Design review of a minibinder against a monooxygenase reductase

This site asks a binder to cover aromatic side chains while also satisfying exposed backbone groups and nearby arginines, so nonpolar and polar partners must sit close together. The target is the reductase component of 4-nitrophenol 4-monooxygenase/4-nitrocatechol 2-monooxygenase from Cyanobacteriota. All structures and binding effects here come from computation, not measurement.

Target sequence: MLDDNAKRTLLRHLPHPLNICGVKEGEEINGFTLSWTTQASFKPPMIAIGVRQDSRSHAMIKASQVFAVSFLDKSQKDMAETFFKPQKGEGSKFGDVDYTLGEATGCPIIQSALGYIECRVRGSLEEGDHSIFLGEVVASELYREGEPLLLQDTPWQYGG

Starting 94-residue minibinder: GKKVVLVFDEEMIAKMKKAAKEPNDEKRINDMLDLLQDNAENNGAAVMVNVKDPKLINLLRALVALVQGGDLKGMQAQRKILEKYFEGKVVEGQ

The predicted pose of the binder on its target:
Amino acid sequence: MLDDNAKRTLLRHLPHPLNICGVKEGEEINGFTLSWTTQASFKPPMIAIGVRQDSRSHAMIKASQVFAVSFLDKSQKDMAETFFKPQKGEGSKFGDVDYTLGEATGCPIIQSALGYIECRVRGSLEEGDHSIFLGEVVASELYREGEPLLLQDTPWQYGG
Amino acid sequence: GKKVVLVFDEEMIAKMKKAAKEPNDEKRINDMLDLLQDNAENNGAAVMVNVKDPKLINLLRALVALVQGGDLKGMQAQRKILEKYFEGKVVEGQ
């Protein structure tokens, strides 16, 4: 039997980062805060991400079959908060945040992050209110050393 | 933004009444928030809330008082206020 309190408590024990997912479809460019992510394979290197099915970015990832993840430092909590609402890319910026387009996928990459990966989607599952996209890491770069921004280290609460 | 629906049916009201009996103030507030987030999620909205937000804490304290006083009309009015608060907290990528 599903116990709601146990389910909530245990699922909130899952550690999650706070990073920025970028996607490009045609000329449209979006960025959003991504938390539900995990490594899914060593060879080839893969990551799995959870994205709400009723979001514009979900439709863009599904259509383009690519995405990028920019990894945030623990000091970048304000940037993560800004991207809770999807940010449109225009003129190499999400508002005041600079991006470049990744050479492998064309997806936007946050210049001020610790680093990034670019992914090609290899499969997806659409069974719940979030889809799981399985992405093969096809490009990566580390800009600087730092410490990951973790949801558990913020006053923010999501899911369970 | 995306609309948030909270459903204060008899089952939810019973859960809130039970949570409102918790003597520890901090636990009582947190238990109430948990019930509200579960309710919103079950009705189609995923929300990211700042648990230290004074506005949220005040809204939760007001709900607890209405539940403790058995004020069903007040609880439904507070439900609408909480729906508007949560509408600003709906996230896309989680």
């Amino acid at each position: 039997m599903l116990d709601d309190n146990a389910k909530r408590t245990l699922l909130r024990h899952l550690p999650h980062p706070l990073n920025i997912c970028g996607v490009k479809e045609g000329e449209e460019i979006n960025g959003f805060t991504l938390s539900w992510t995990t490594q899914a394979s060593f060879k080839p290197p893969m990551i799995a991400i959870g994205v709400r099915q009723d979001s514009r970015s979900h439709a863009m990832i599904k259509a383009s079959q690519v995405f990028a993840v920019s990894f945030l430092d623990k000091s970048q909590k304000d940037m993560a908060e800004t991207f809770f609402k999807p940010q449109k890319g225009e003129g190499s910026k999400f508002g005041d945040v600079d991006y470049t387009l990744g050479e492998a996928t064309g997806c936007p990459i946050i210049q001020s992050a610790l680093g990034y990966i670019e992914c090609r989607v290899r499969g997806s599952l659409e069974e719940g209110d979030h889809s799981i996209f399985l992405g093969e890491v096809v490009a990566s770069e580390l800009y600087r050393e730092g410490e990951p921004l973790l949801l558990q280290d913020t006053p923010w609460q999501y899911g369970g | 933004g995306k609309k948030v629906v909270l459903v204060f049916d008899e089952e939810m009201i019973a859960k809130m009444k039970k949570a409102a009996k918790e003597p520890n103030d901090e636990k009582r507030i947190n238990d109430m928030l948990d019930l509200l987030q579960d309710n919103a999620e079950n009705n189609g909205a995923a929300v990211m809330v700042n648990v230290k937000d004074p506005k949220l804490i005040n809204l939760l304290r007001a709900l607890v008082a209405l539940v403790q006083g058995g004020d069903l009309k007040g609880m439904q009015a507070q439900r609408k206020i909480l729906e508007k608060y949560f509408e600003g907290k709906v996230v896309e990528g989680q």

At the start, the binder's second helix pairs D34 and D38 with target R12 and R8. The following loop runs along target P155 to Y158, setting binder M48 against target F84, L151, W156 and Y158. The binder's tail, V91 to Q94, reaches target W36, R52 and F84. Each mutant is made from and compared with the working design, initially this sequence.

K2M+N50H+V91D greatly reduces predicted binding. The mutant cannot be placed reliably, so its contacts are unknown. Binder V91 had rested on target F84 and Y158, where a carboxylate would plausibly be costly, but binder K2 also gives up the charge that paired with target D54.

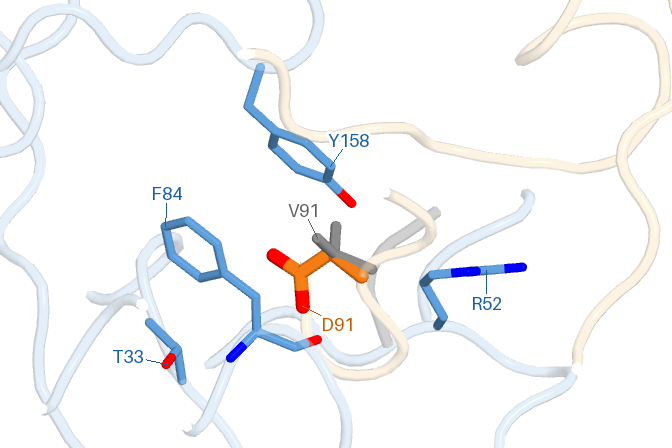
V91D beside target F84 and Y158, with the old side chain gray, the new one orange and target residues blue. In every panel, a dashed line is a polar contact in that particular model; the text follows the consensus of the predictions, so the two can differ.

K2L+G88S+E92K is expected to reduce affinity. Binder E92 had hydrogen bonded to target R52, R56 and S57, whereas lysine only grazes the surface. The salt bridges to target D54 and D4 also disappear, and binder position 88 stays marginal. These polar losses probably add up.

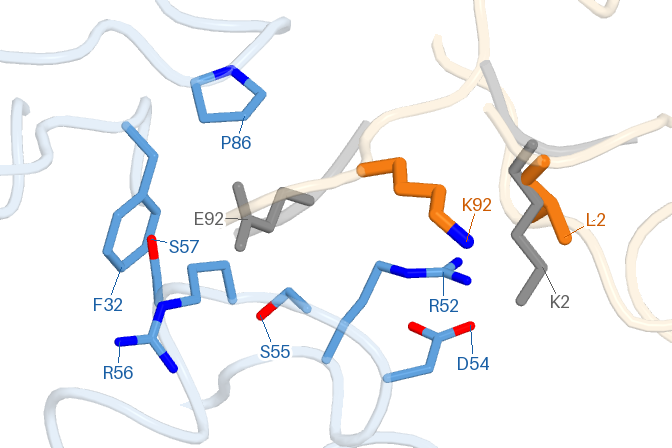
E92K and K2L with target R52, D54, R56 and S57.

With A46V+V47M+E92R, predicted binding is reduced. No trustworthy pose emerges to explain why. Arginine reverses the charge of the hydrogen-bonding binder E92, though the larger loop residues near target Y158 could also be responsible.

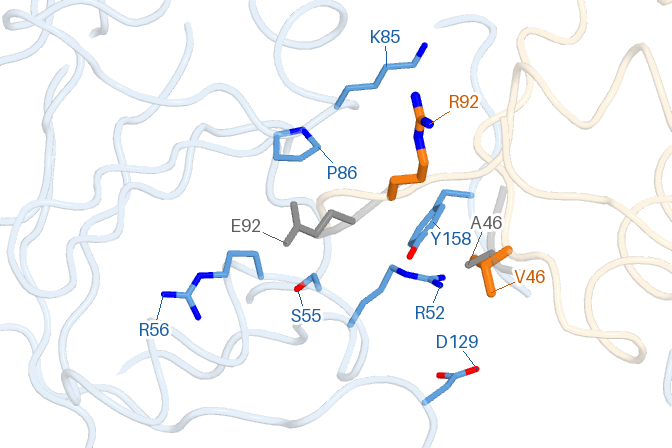
E92R and A46V near target R52, P86 and Y158.

A46Y+N50D+E92A improves predicted binding and becomes the working design. Binder Y46 keeps the alanine's contacts with target R52 and Y158 and extends to D129, while binder D50 packs as the asparagine did. Binder A92 gives up the bonds to target R56 and S57 but pairs with the backbone of F84. Either the broader aromatic surface or the shifted tail could account for the gain.

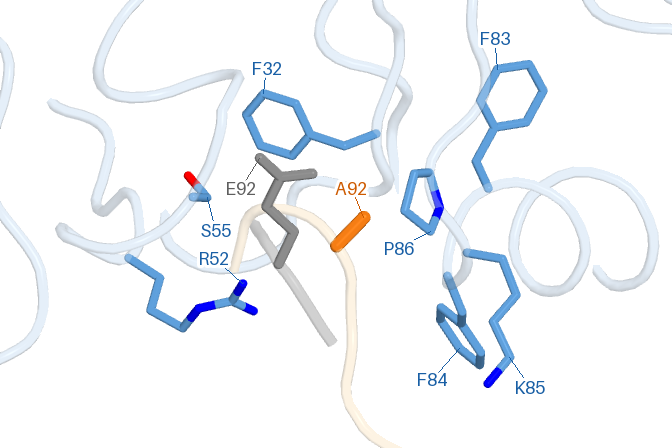
E92A among target R52, F84, K85 and P86.

For K52R+K89Y+Q94E, predicted binding is sharply reduced. The pose is too uncertain to read. Binder Q94 had hydrogen bonded to the backbone of target S35 and W36, and glutamate lacks the amide's donor group, which is one possible cause.

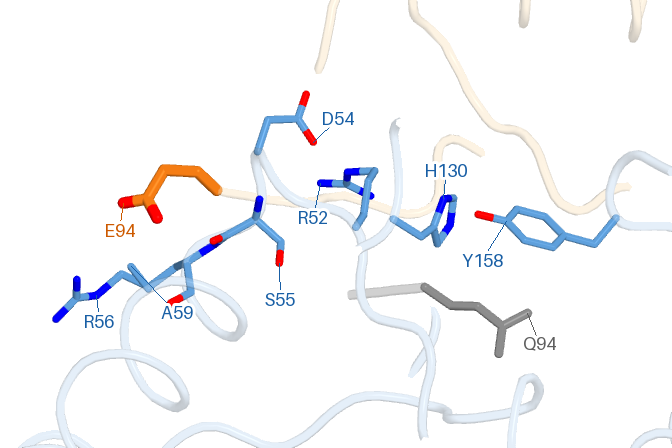
Q94E, laid onto the earlier design's pose, near target R52, H130 and Y158.

Y46L+V47I+A92S is expected to reduce affinity greatly. The ring that lay against target R52, D129 and Y158 is gone, but without a dependable model of the complex the loss cannot be assigned to any one change.

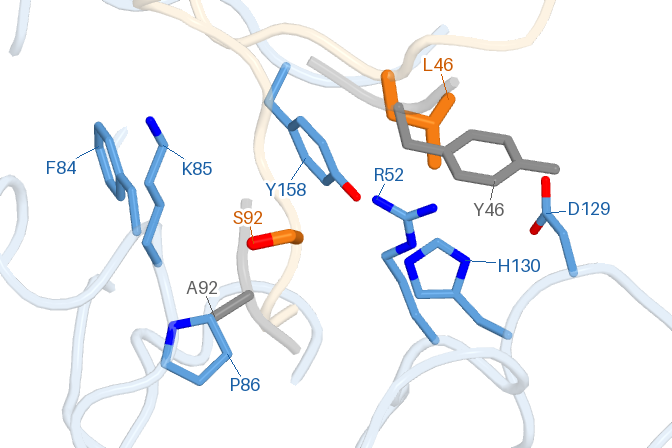
A92S and Y46L with target R52, F84, D129 and Y158.

A14E+E41Q+D50N leaves predicted binding essentially unchanged and is not kept. Binder position 14 makes no lasting contact, and 41 only brushes the target's last residues. Binder position 50 lies on target P155 and W156 as either acid or amide, suggesting that N50D contributed little earlier.

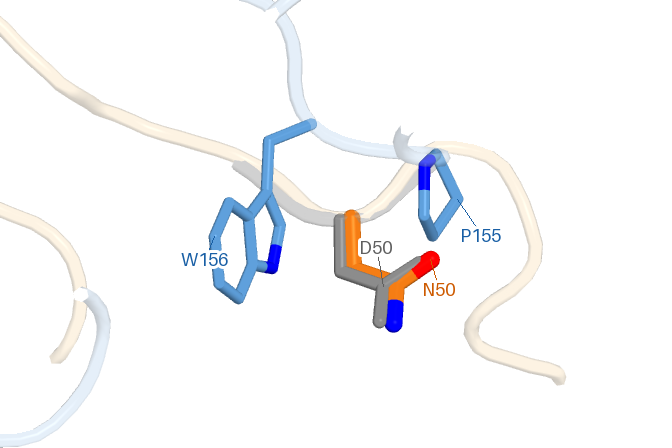
D50N against target P155 and W156.

With Q94N alone, predicted binding is about the same, and the working design stands. The shorter amide keeps its bonds to the backbone of target S35 and W36 and adds others to G50 and the S35 side chain. Elsewhere, binder K15 regains target D4 while binder G88 releases target K85. The added bonds bring no clear net benefit.

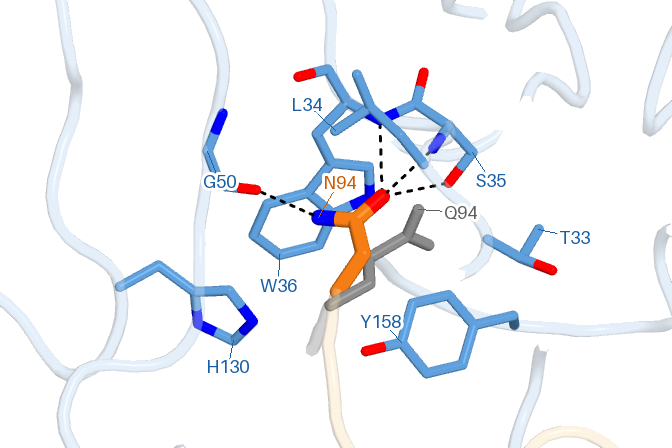
Q94N beside target S35, W36, G50 and H130.

D38F+V49T+A92L reduces predicted binding. Phenylalanine cannot replace the salt bridge from binder D38 to target R8, and binder D34 and Q37 lose hydrogen bonds to target Q157. Binder T49 and L92 retain their backbone pairing with target Q157 and F84, so the disturbed helix contacts seem the likelier cause.

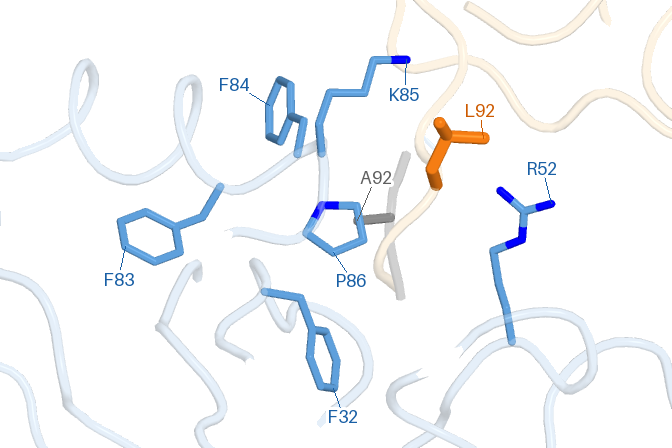
A92L near target F84, K85 and P86.

E41Q+A92E+Q94N is expected to enhance affinity, and all three changes are carried forward. The restored binder E92 keeps the backbone pairing with target F84 and now forms a salt bridge with K85. Binder Q41 bonds to the backbone of target G160, and binder N94 to that of target S35, W36 and G50. Since E41Q and Q94N each appeared in a neutral mutant, the glutamate or the combination may be what matters.

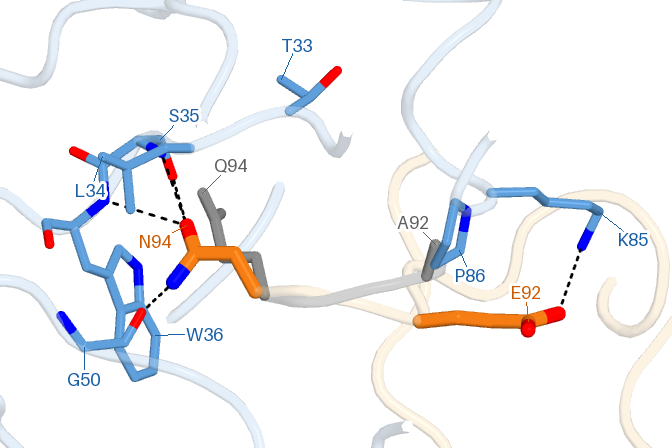
Q94N and A92E with target S35, W36, G50 and K85.

G93L improves predicted binding and joins the working design. Glycine offered only a backbone pairing with target R52, whereas leucine lies against target T33, F84 and Y158, probably burying nonpolar surface that glycine could not. The tail also resettles: binder V91 regains target F84, and binder N94 pairs with the backbone of target T33 and R52. The gain comes even though binder Q41 loses its bond to target G160 and binder G44 and Y46 let go of target R52.

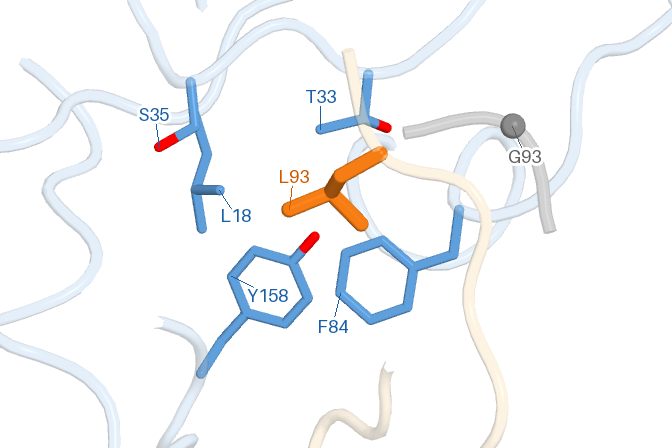
G93L, with the old binder laid onto the new pose, among target T33, F84 and Y158.

N94L causes a large reduction in predicted binding. Leucine finds contacts with target T33, S35 and Y158, but the asparagine's bonds to the backbone of target T33, S35, W36 and R52 are lost, and binder L93 leaves target Y158. The two side chains are similar in size, so this spot appears to need the polar amide.

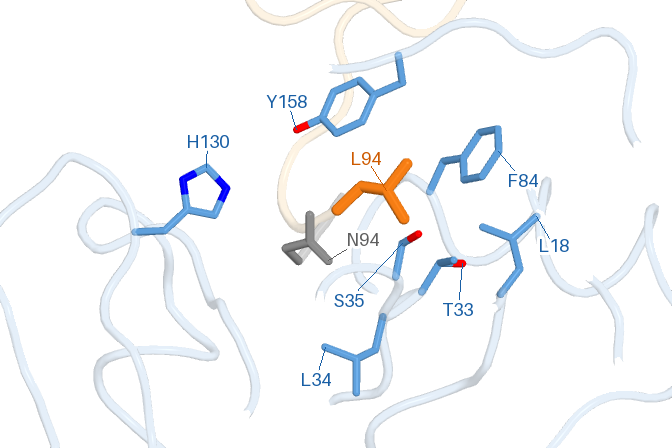
N94L near target T33, S35, H130 and Y158.

After K52E, predicted binding is effectively unchanged, and the lysine stays. Either residue rests on target P155, which suggests that charge matters little at this binder position.

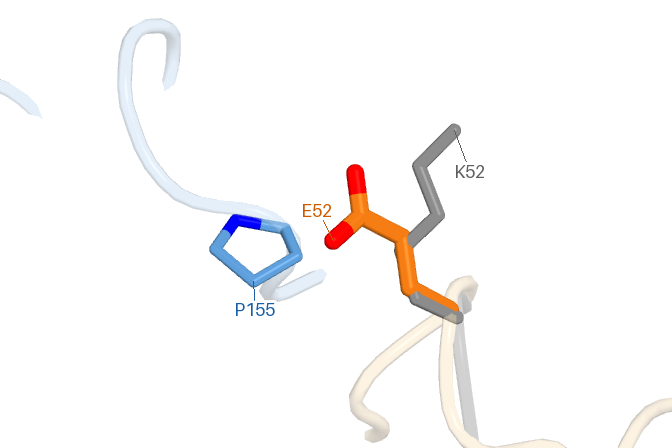
K52E beside target P155.

Q37M+K52E+L93N strongly reduces predicted binding. Methionine cannot make the hydrogen bonds from binder Q37 to target Q157. Binder N93 abandons target F84 and Y158 for F32, S55 and P86, and binder N94 loses its backbone pairing. As K52E was neutral alone, the other changes probably do the damage, in unknown shares.

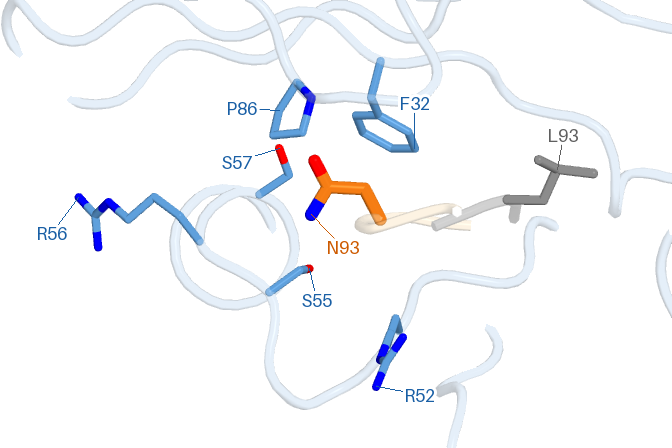
L93N, with the old binder laid onto the new pose, near target F32, R52, S55 and P86.

L33T+V51W+L93Y is expected to reduce affinity by a wide margin. The contacts do not readily explain this, since binder W51 and Y93 keep their predecessors' partners and add hydrogen bonds, and binder L33 was peripheral. Binder M48 does lose target L151, hinting that the bulky rings may disturb the fit.

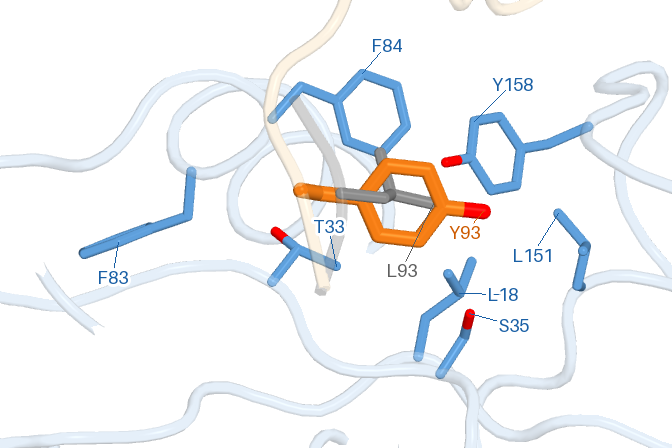
L93Y among target T33, F84, L151 and Y158.

The best design overall is the working design left by G93L. It differs from the start by E41Q+A46Y+N50D+G93L+Q94N, its interface is modelled with confidence, and its predicted binding is greatly improved.

Final sequence: GKKVVLVFDEEMIAKMKKAAKEPNDEKRINDMLDLLQDNAQNNGAYVMVDVKDPKLINLLRALVALVQGGDLKGMQAQRKILEKYFEGKVVELN

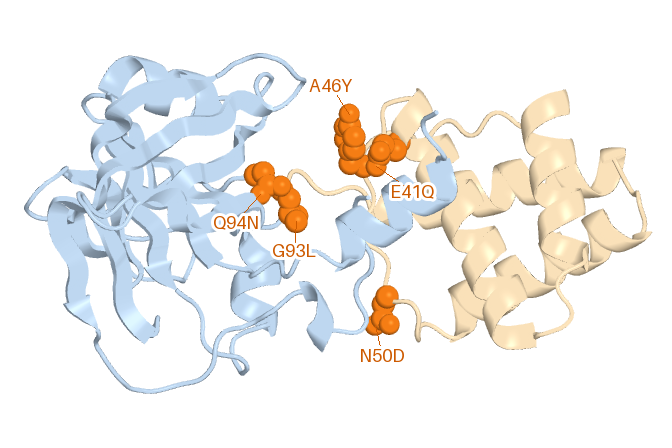
The final complex, with the target pale blue, the binder pale orange and side chains that differ from the start as orange spheres.

The predictions favor a binder tail with a nonpolar residue next to a polar one. The firmest evidence, from single changes, supports leucine at binder position 93 against target F84 and Y158, and an amide at 94 for the backbone of target S35 and W36. Binder V91 adds nonpolar cover, and position 92 pairs with the target backbone as either glutamate or alanine.

Elsewhere, the favored designs keep binder Y46 on target Y158, binder M48 in the aromatic patch, and the backbone of binder V49 and V51 paired with target Q157 and P155. They also keep acids at binder positions 34 and 38 for target R8 and R12, and glutamine at 37 for target Q157, though none of these was varied alone. Binder positions 50 and 52 appear tolerant of changes in charge. The predictions argue against leucine at binder position 94 and, less certainly because other changes came along, against an acid at 91 or 94, a base at 92, asparagine or tyrosine at 93, and nonpolar replacements at 37 or 38.